The target is a CutA-like periplasmic cation tolerance protein from Fokinia: MISIIYTTFQTTHDAKEIAMKILHEKLAFCVNLIPGAQSFYLSEGKMQNIEEVVLLIKTVEKCEDNLMKFISVHHPYDIPFIAKIASIPKDKCNDLYVNWLQTSEQHNFS

The starting binder is a nanobody (VHH): DVQLQASGGGSVQAGGSLRLSCVASQNLFDFQAMGWYRQVPGSQRERVALIDGGDTFYAGSVEGRFTISRDNAKNSIYLQMNNLKPEDSAVYYCRAYKDRHYWGQGTQVTVSS

Modelled complex:
Amino acid sequence: MISIIYTTFQTTHDAKEIAMKILHEKLAFCVNLIPGAQSFYLSEGKMQNIEEVVLLIKTVEKCEDNLMKFISVHHPYDIPFIAKIASIPKDKCNDLYVNWLQTSEQHNFS
Amino acid sequence: DVQLQASGGGSVQAGGSLRLSCVASQNLFDFQAMGWYRQVPGSQRERVALIDGGDTFYAGSVEGRFTISRDNAKNSIYLQMNNLKPEDSAVYYCRAYKDRHYWGQGTQVTVSS
């Protein structure tokens, strides 16, 4: 199973810093940074509108708990949103990517 | 219960330096991460620096000017703030993670032109 974890950051600097650490710690195989998200929410009855950077983190099921904890511990927000948004069977992903991921798994967990 | 005591704030002219201290009620080995946040009235708290083992994280606005460090013997973390700017004026809070996040009381830093 390939898992996609979603979280957001206020700045590209914060997002990039965490993304590089996640990969260095072998908690994921690929991280996408998507800047320019517009986030709307109510706070104390007032509409808030902020710009955020979306992180999409591609990992495997066995890394999920450690990855979620790592993000929670190091996230700059007081109350961050951190969630698994997809669980993808490997037979629903293209062969070249699955082969690359399996090779990377063997190196990370051997 | 975890208690964090922040100190070292004060007034300084731009270009000056301050060192903040945060003393924990438990051994620092009990914490997985510790750090500094700051808040200006009317704004959210923003992370300034974080230390977890050998890893450090800095806000872009302070990178190269601020240094977080740890002294396990004194159960303390520090924030060395060099080349201070008026925009660094804020209440600074220390935070630590064990089973959840714990906050210290704030210490005021004021940087005048």
């Amino acid at each position: 199973m390939i898992s996609i974890i979603y979280t957001t950051f206020q700045t590209t600097h914060d997002a990039k810093e965490i993304a590089m650490k996640i990969l260095h710690e072998k908690l994921a195989f690929c991280v996408n940074l998507i800047p320019g998200a517009q986030s709307f929410y109510l706070s104390e009855g007032k509409m808030q509108n902020i710009e955020e950077v979306v992180l999409l983190i591609k990992t495997v099921e066995k890394c999920e708990d450690n990855l979620m904890k790592f993000i929670s511990v190091h996230h700059p927000y007081d109350i961050p949103f951190i969630a698994k948004i997809a669980s993808i069977p490997k037979d629903k992903c293209n062969d070249l990517y699955v082969n690359w991921l399996q090779t990377s798994e063997q190196h990370n967990f051997s | 219960d975890v208690q964090l005591q922040a100190s070292g704030g004060g007034s300084v002219q731009a270009g000056g330096s301050l060192r903040l201290s945060c003393v924990a009620s438990q051994n620092l080995f009990d914490f997985q991460a510790m750090g500094w946040y700051r808040q200006v009235p009317g704004s959210q708290r923003e992370r300034v620096a974080l230390i977890d083992g050998g890893d450090t994280f800095y806000a872009g606005s302070v990178e190269g000017r601020f240094t977080i460090s740890r002294d396990n013997a004194k159960n303390s973390i520090y924030l060395q703030m060099n080349n201070l700017k008026p925009e660094d004026s804020a209440v600074y809070y220390c935070r630590a993670y064990k089973d959840r996040h714990y906050w210290g009381q704030g210490t005021q830093v004021t940087v005048s032109s």

The site spans helical target residues between His13 and Glu25 and between Lys69 and His74, plus loop residues His75, Pro76 and Asp78. Numbering is sequential along each chain, with no antibody scheme. All structures and binding effects here are computed, not measured. Each mutant changes the nanobody and is compared with the reference, the best design so far.

## Mutant 1: Asp52→Pro, Phe57→Ile

Both positions are in CDR2. The starting design cannot be placed reliably on the target, so its contacts are unknown. In this mutant, predicted binding is weaker than in the reference. It too lacks a dependable pose, leaving the cause open.

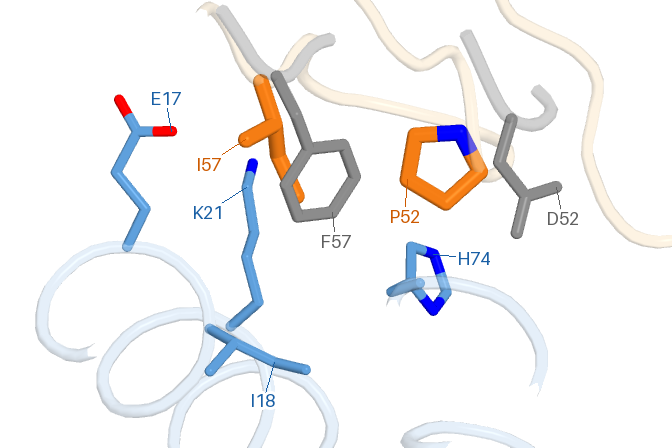
Asp52→Pro and Phe57→Ile with target Glu17, Ile18, Lys21 and His74; old side chains are gray, new ones orange and target residues blue. Dashes in these pictures mark polar contacts in a single prediction; the text counts only contacts that most of the models share.

## Mutant 2: Ala33→Gly, Tyr58→Ser

These trim side chains in CDR1 and CDR2, neither with known contacts. Should both be made, recognition of the target is expected to deteriorate. No clear binding mode emerges to explain why.

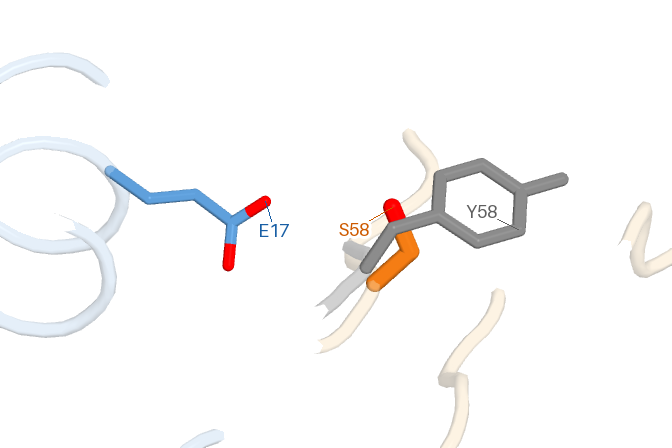
Tyr58→Ser with target Glu17.

## Mutant 3: Gln32→Asp, Tyr97→Phe

CDR1 gains a negative charge and CDR3 loses a hydroxyl, again at positions with unknown partners. The predicted outcome is a loss of binding. Placement stays uncertain, and neither substitution can be singled out.

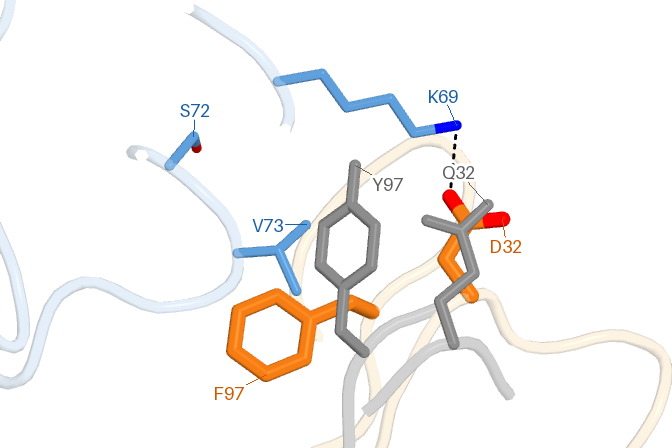
Gln32→Asp and Tyr97→Phe with target Lys69, Ser72 and Val73.

## Mutant 4: Phe57→Leu, Ala59→Pro

CDR2, still unplaced, gives up an aromatic ring and takes a proline. The modelled interface is likely worse than the reference's. Proline could strain the loop, but there are no trustworthy contacts to check.

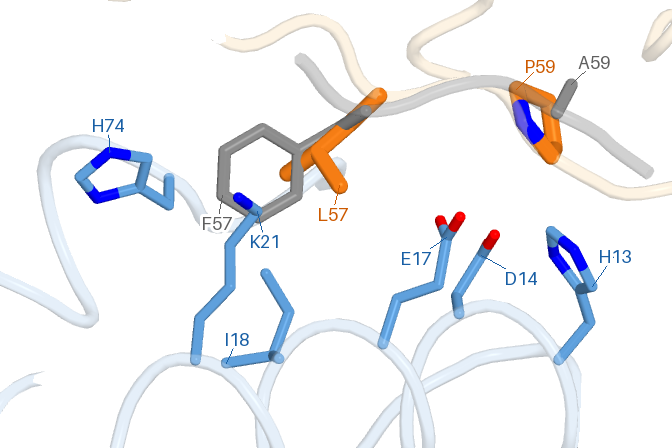
Phe57→Leu and Ala59→Pro with target His13, Glu17, Ile18, Lys21 and His74.

## Mutant 5: Arg95→Tyr

A neutral ring replaces a positive CDR3 side chain that has no assigned partner. Predicted binding is weaker. The pose remains unresolved, so we learn only that arginine is preferred to tyrosine here.

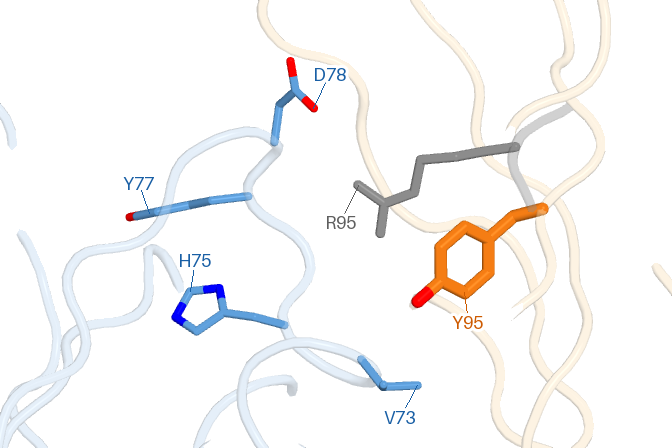
Arg95→Tyr with target Val73, His75, Tyr77 and Asp78.

## Mutant 6: Asp52→Thr, Thr56→Ile

Two CDR2 residues with unknown contacts become less polar. With this pair, recognition is expected to deteriorate. The model again settles on no pose and offers no explanation.

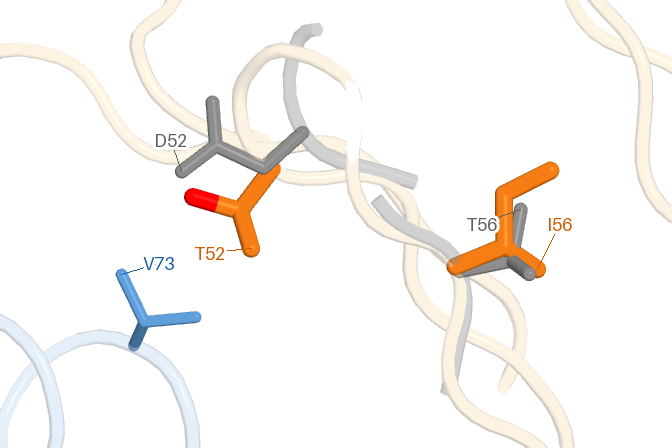
Asp52→Thr and Thr56→Ile with target Val73, the old binder laid onto the new pose.

## Mutant 7: Gly54→Asp, Asp55→Tyr

Neither CDR2 residue has a known partner. Together the substitutions shift an acid back one position and add a ring. The outcome is a predicted gain in binding, and this becomes the reference.

A credible pose now appears. Tyr55 hydrogen-bonds to the target's Glu25 and lies against Glu25 and Phe70, while Asp54 makes no lasting contact. A ring plausibly suits Phe70, and the old aspartate may have repelled Glu25, though the two substitutions are not tested separately.

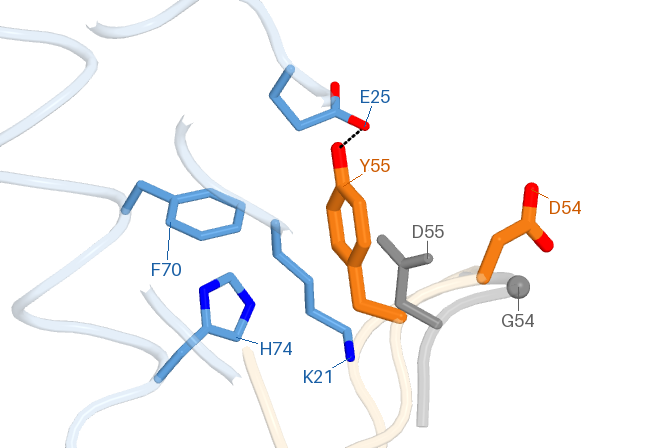
Gly54→Asp and Asp55→Tyr with target Lys21, Glu25, Phe70 and His74.

## Mutant 8: Tyr97→Met

In the new reference, Tyr97 of CDR3 rests on the target's Val73. With methionine, the computed interface is likely worse. The pose becomes uncertain, suggesting that a flexible hydrophobic chain is not enough here.

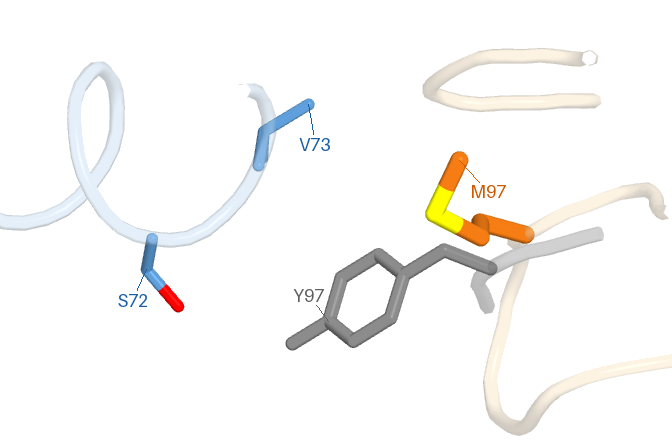
Tyr97→Met with target Ser72 and Val73.

## Mutant 9: Leu50→Ile, Tyr97→Phe

Leu50 in CDR2 leans on the target's His74, and Tyr97 on Val73. In this mutant, predicted binding is far weaker, with no reliable pose. Both changes look conservative, but isoleucine branches closer to the backbone and phenylalanine lacks a polar tip. Either could be responsible.

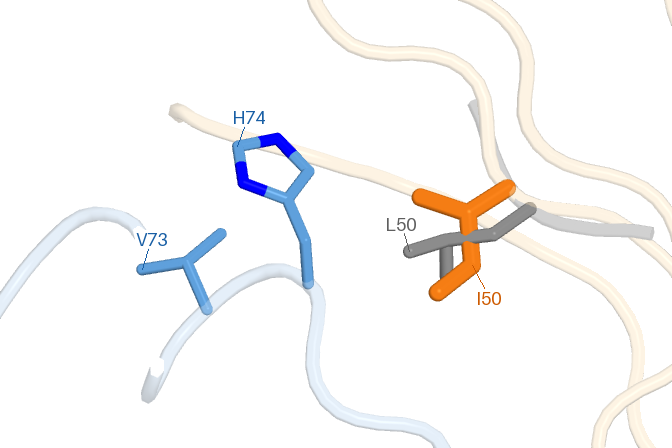
Leu50→Ile with target Val73 and His74.

## Mutant 10: Leu50→Tyr, Tyr55→Phe

Leu50 touches the target's His74, while Tyr55 hydrogen-bonds to Glu25 and contacts Phe70. Should both be replaced, recognition is expected to deteriorate. The binder loses its defined placement, perhaps through crowding at position 50 or the missing hydroxyl at 55.

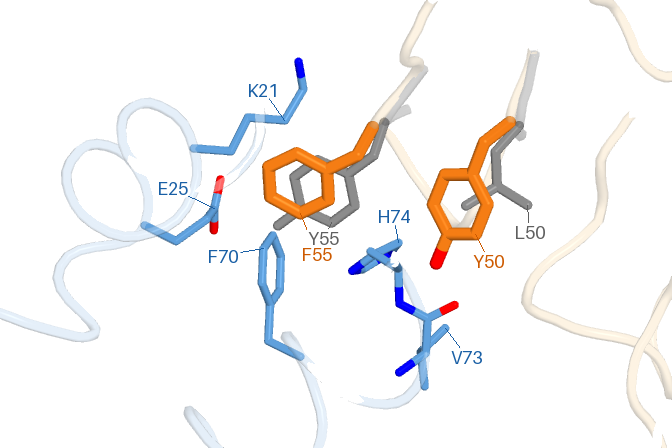
Leu50→Tyr and Tyr55→Phe with target Glu25, Phe70, Val73 and His74, the mutant laid onto the earlier pose.

## Mutant 11: Tyr97→Arg

Tyr97 contacts only Val73 on the target. The outcome of arginine is a large predicted gain in binding, making this the reference.

Arg97 keeps the Val73 contact and adds a hydrogen bond to the target's Ser72, and the binder's Tyr55 now also reaches His74. Arginine probably works by combining a nonpolar stem with a hydrogen-bonding tip, which methionine lacks.

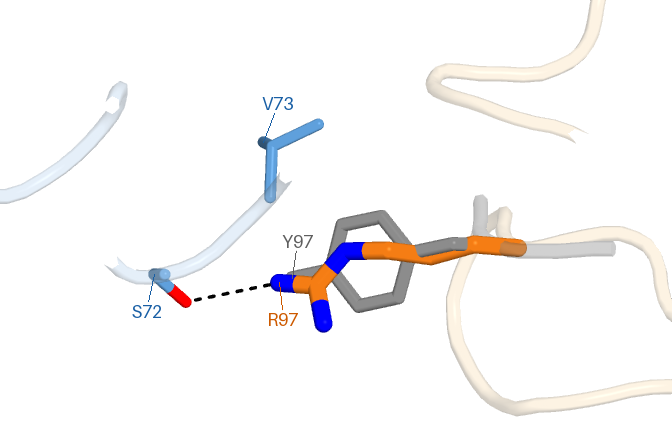
Tyr97→Arg with target Ser72 and Val73.

## Mutant 12: Phe57→Leu

Phe57 nestles among the target's Glu17, Ile18, Lys21 and His74. With leucine, the modelled interface is likely far worse, and the pose is no longer dependable. The broad, flat ring seems to bridge the two helical stretches in a way the smaller leucine cannot.

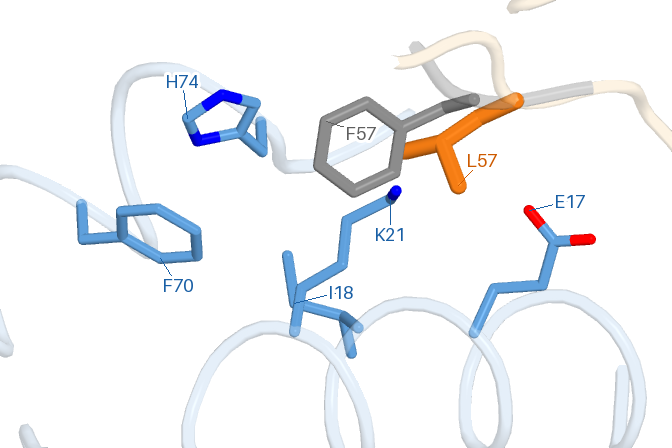
Phe57→Leu with target Glu17, Ile18, Lys21, Phe70 and His74.

## Mutant 13: Arg100→Thr, His101→Phe

In CDR3, Arg100 has no persistent target contact and His101 only grazes the target's Asp78. In this mutant, predicted binding is stronger, and it takes over as the reference.

Thr100 stays off the target, Phe101 settles against Asp78, and the binder's unchanged Arg95 gains a salt bridge to Asp78. The ring may help position and shield that charge pair, but credit belongs to the two substitutions jointly.

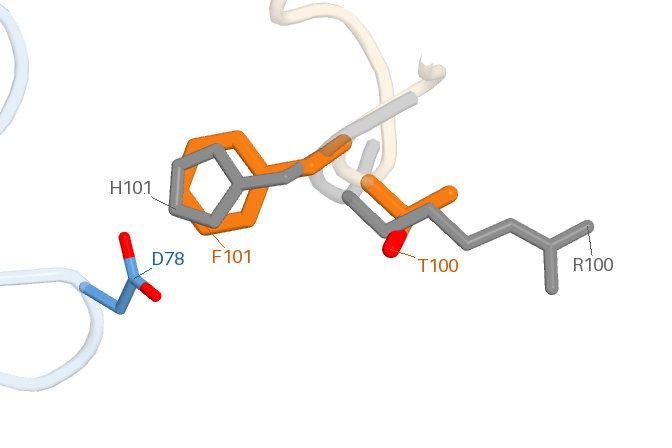
Arg100→Thr and His101→Phe with target Asp78.

## Mutant 14: Tyr58→Val, Ala59→Asp

In CDR2, Tyr58 hydrogen-bonds through its backbone to the target's Glu17, and Ala59 just brushes His13. With both replaced, recognition is expected to deteriorate sharply. No convincing pose remains. Valine might disturb the backbone geometry, or Asp59 might be repelled by the target's Asp14 and Glu17.

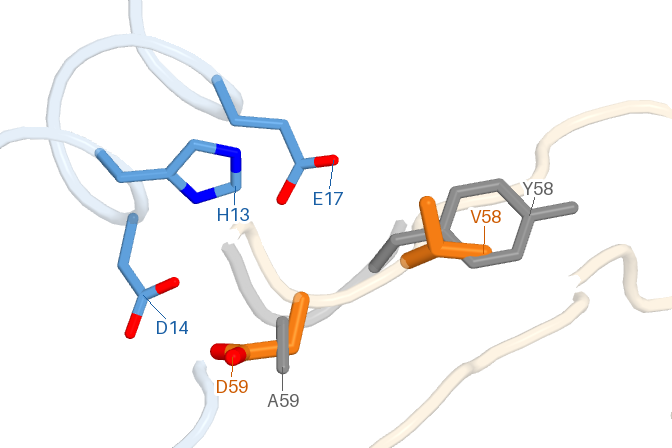
Tyr58→Val and Ala59→Asp with target His13, Asp14 and Glu17, the mutant laid onto the earlier pose.

## Mutant 15: Tyr55→Phe

Tyr55 hydrogen-bonds to the target's Glu25 and touches Glu25, Phe70 and His74. The outcome is no real change in predicted binding, so the reference keeps tyrosine.

Phe55 loses the hydrogen bond and the His74 contact but still covers Glu25 and Phe70. The ring therefore seems to matter more than the hydroxyl. That points to Leu50→Tyr as the problem in mutant 10, although the background differs.

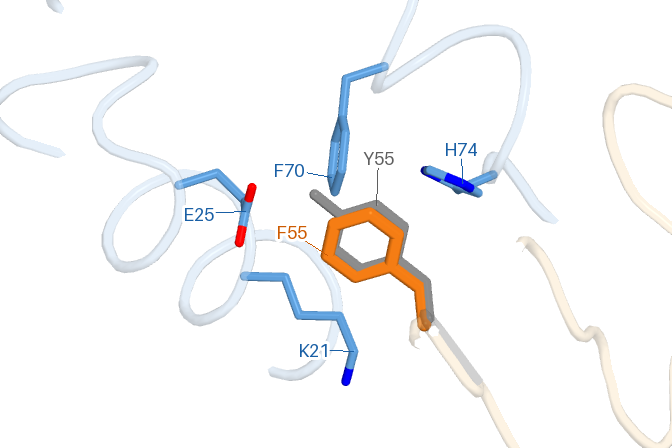
Tyr55→Phe with target Lys21, Glu25, Phe70 and His74.

## Mutant 16: Phe57→Tyr, Arg97→Ile

Phe57 sits among the target's Glu17, Ile18, Lys21 and His74, and Arg97 hydrogen-bonds to Ser72, including its backbone. The computed interface is likely far worse than the reference's, with no secure pose. Isoleucine cannot make those side-chain hydrogen bonds, and a hydroxyl may not fit at 57, but the effects cannot be separated.

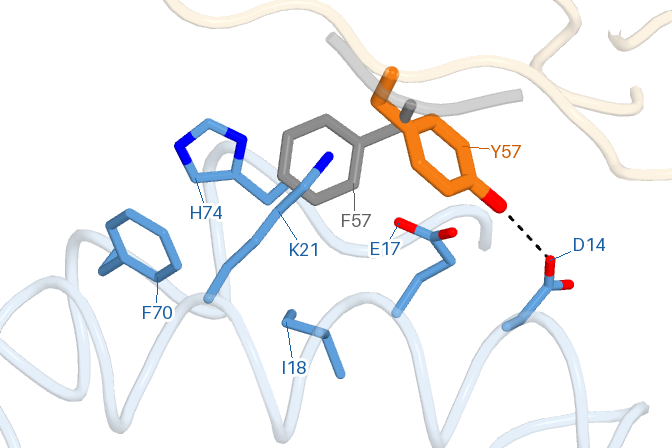
Phe57→Tyr with target Glu17, Ile18, Lys21, Phe70 and His74.

## What the target wants

The best design is mutant 13: DVQLQASGGGSVQAGGSLRLSCVASQNLFDFQAMGWYRQVPGSQRERVALIDGDYTFYAGSVEGRFTISRDNAKNSIYLQMNNLKPEDSAVYYCRARKDTFYWGQGTQVTVSS

It carries Gly54→Asp, Asp55→Tyr, Tyr97→Arg, Arg100→Thr and His101→Phe. Its interface is confidently modelled, and its predicted binding is far better than the starting design's.

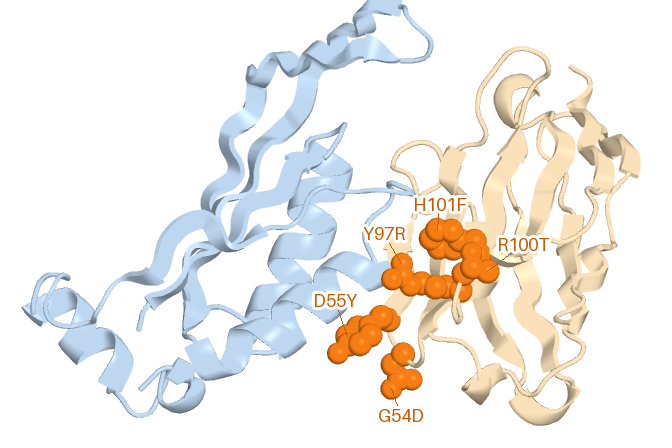
The final complex, with the target pale blue, the binder pale orange and side chains that differ from the start as orange spheres.

In CDR2, the predictions favor phenylalanine at 57, between the target's Glu17, Ile18, Lys21 and His74, and either tyrosine or phenylalanine at 55, over Glu25 and Phe70. They also favor keeping Leu50 and Asp52, which both meet the target's His74, Asp52 with a hydrogen bond. The backbones of Thr56 and Tyr58 hydrogen-bond to the target's Lys21 and Glu17, respectively.

In CDR3, they favor arginine at 97 for the target's Ser72, and Arg95 with Phe101, introduced alongside Thr100, at Asp78. Untested framework residues also take part, with Arg47 bonding to the target's His74 backbone and Glu63 to His13, though Glu63 sits close to the like-charged Glu17.

The clearest changes to avoid are leucine at 57, a purely hydrophobic side chain at 97 and tyrosine at 95. Substitutions at 50, 52, 56, 58 and 59 also go with weaker predicted binding, but only in pairs, so those warnings are less certain.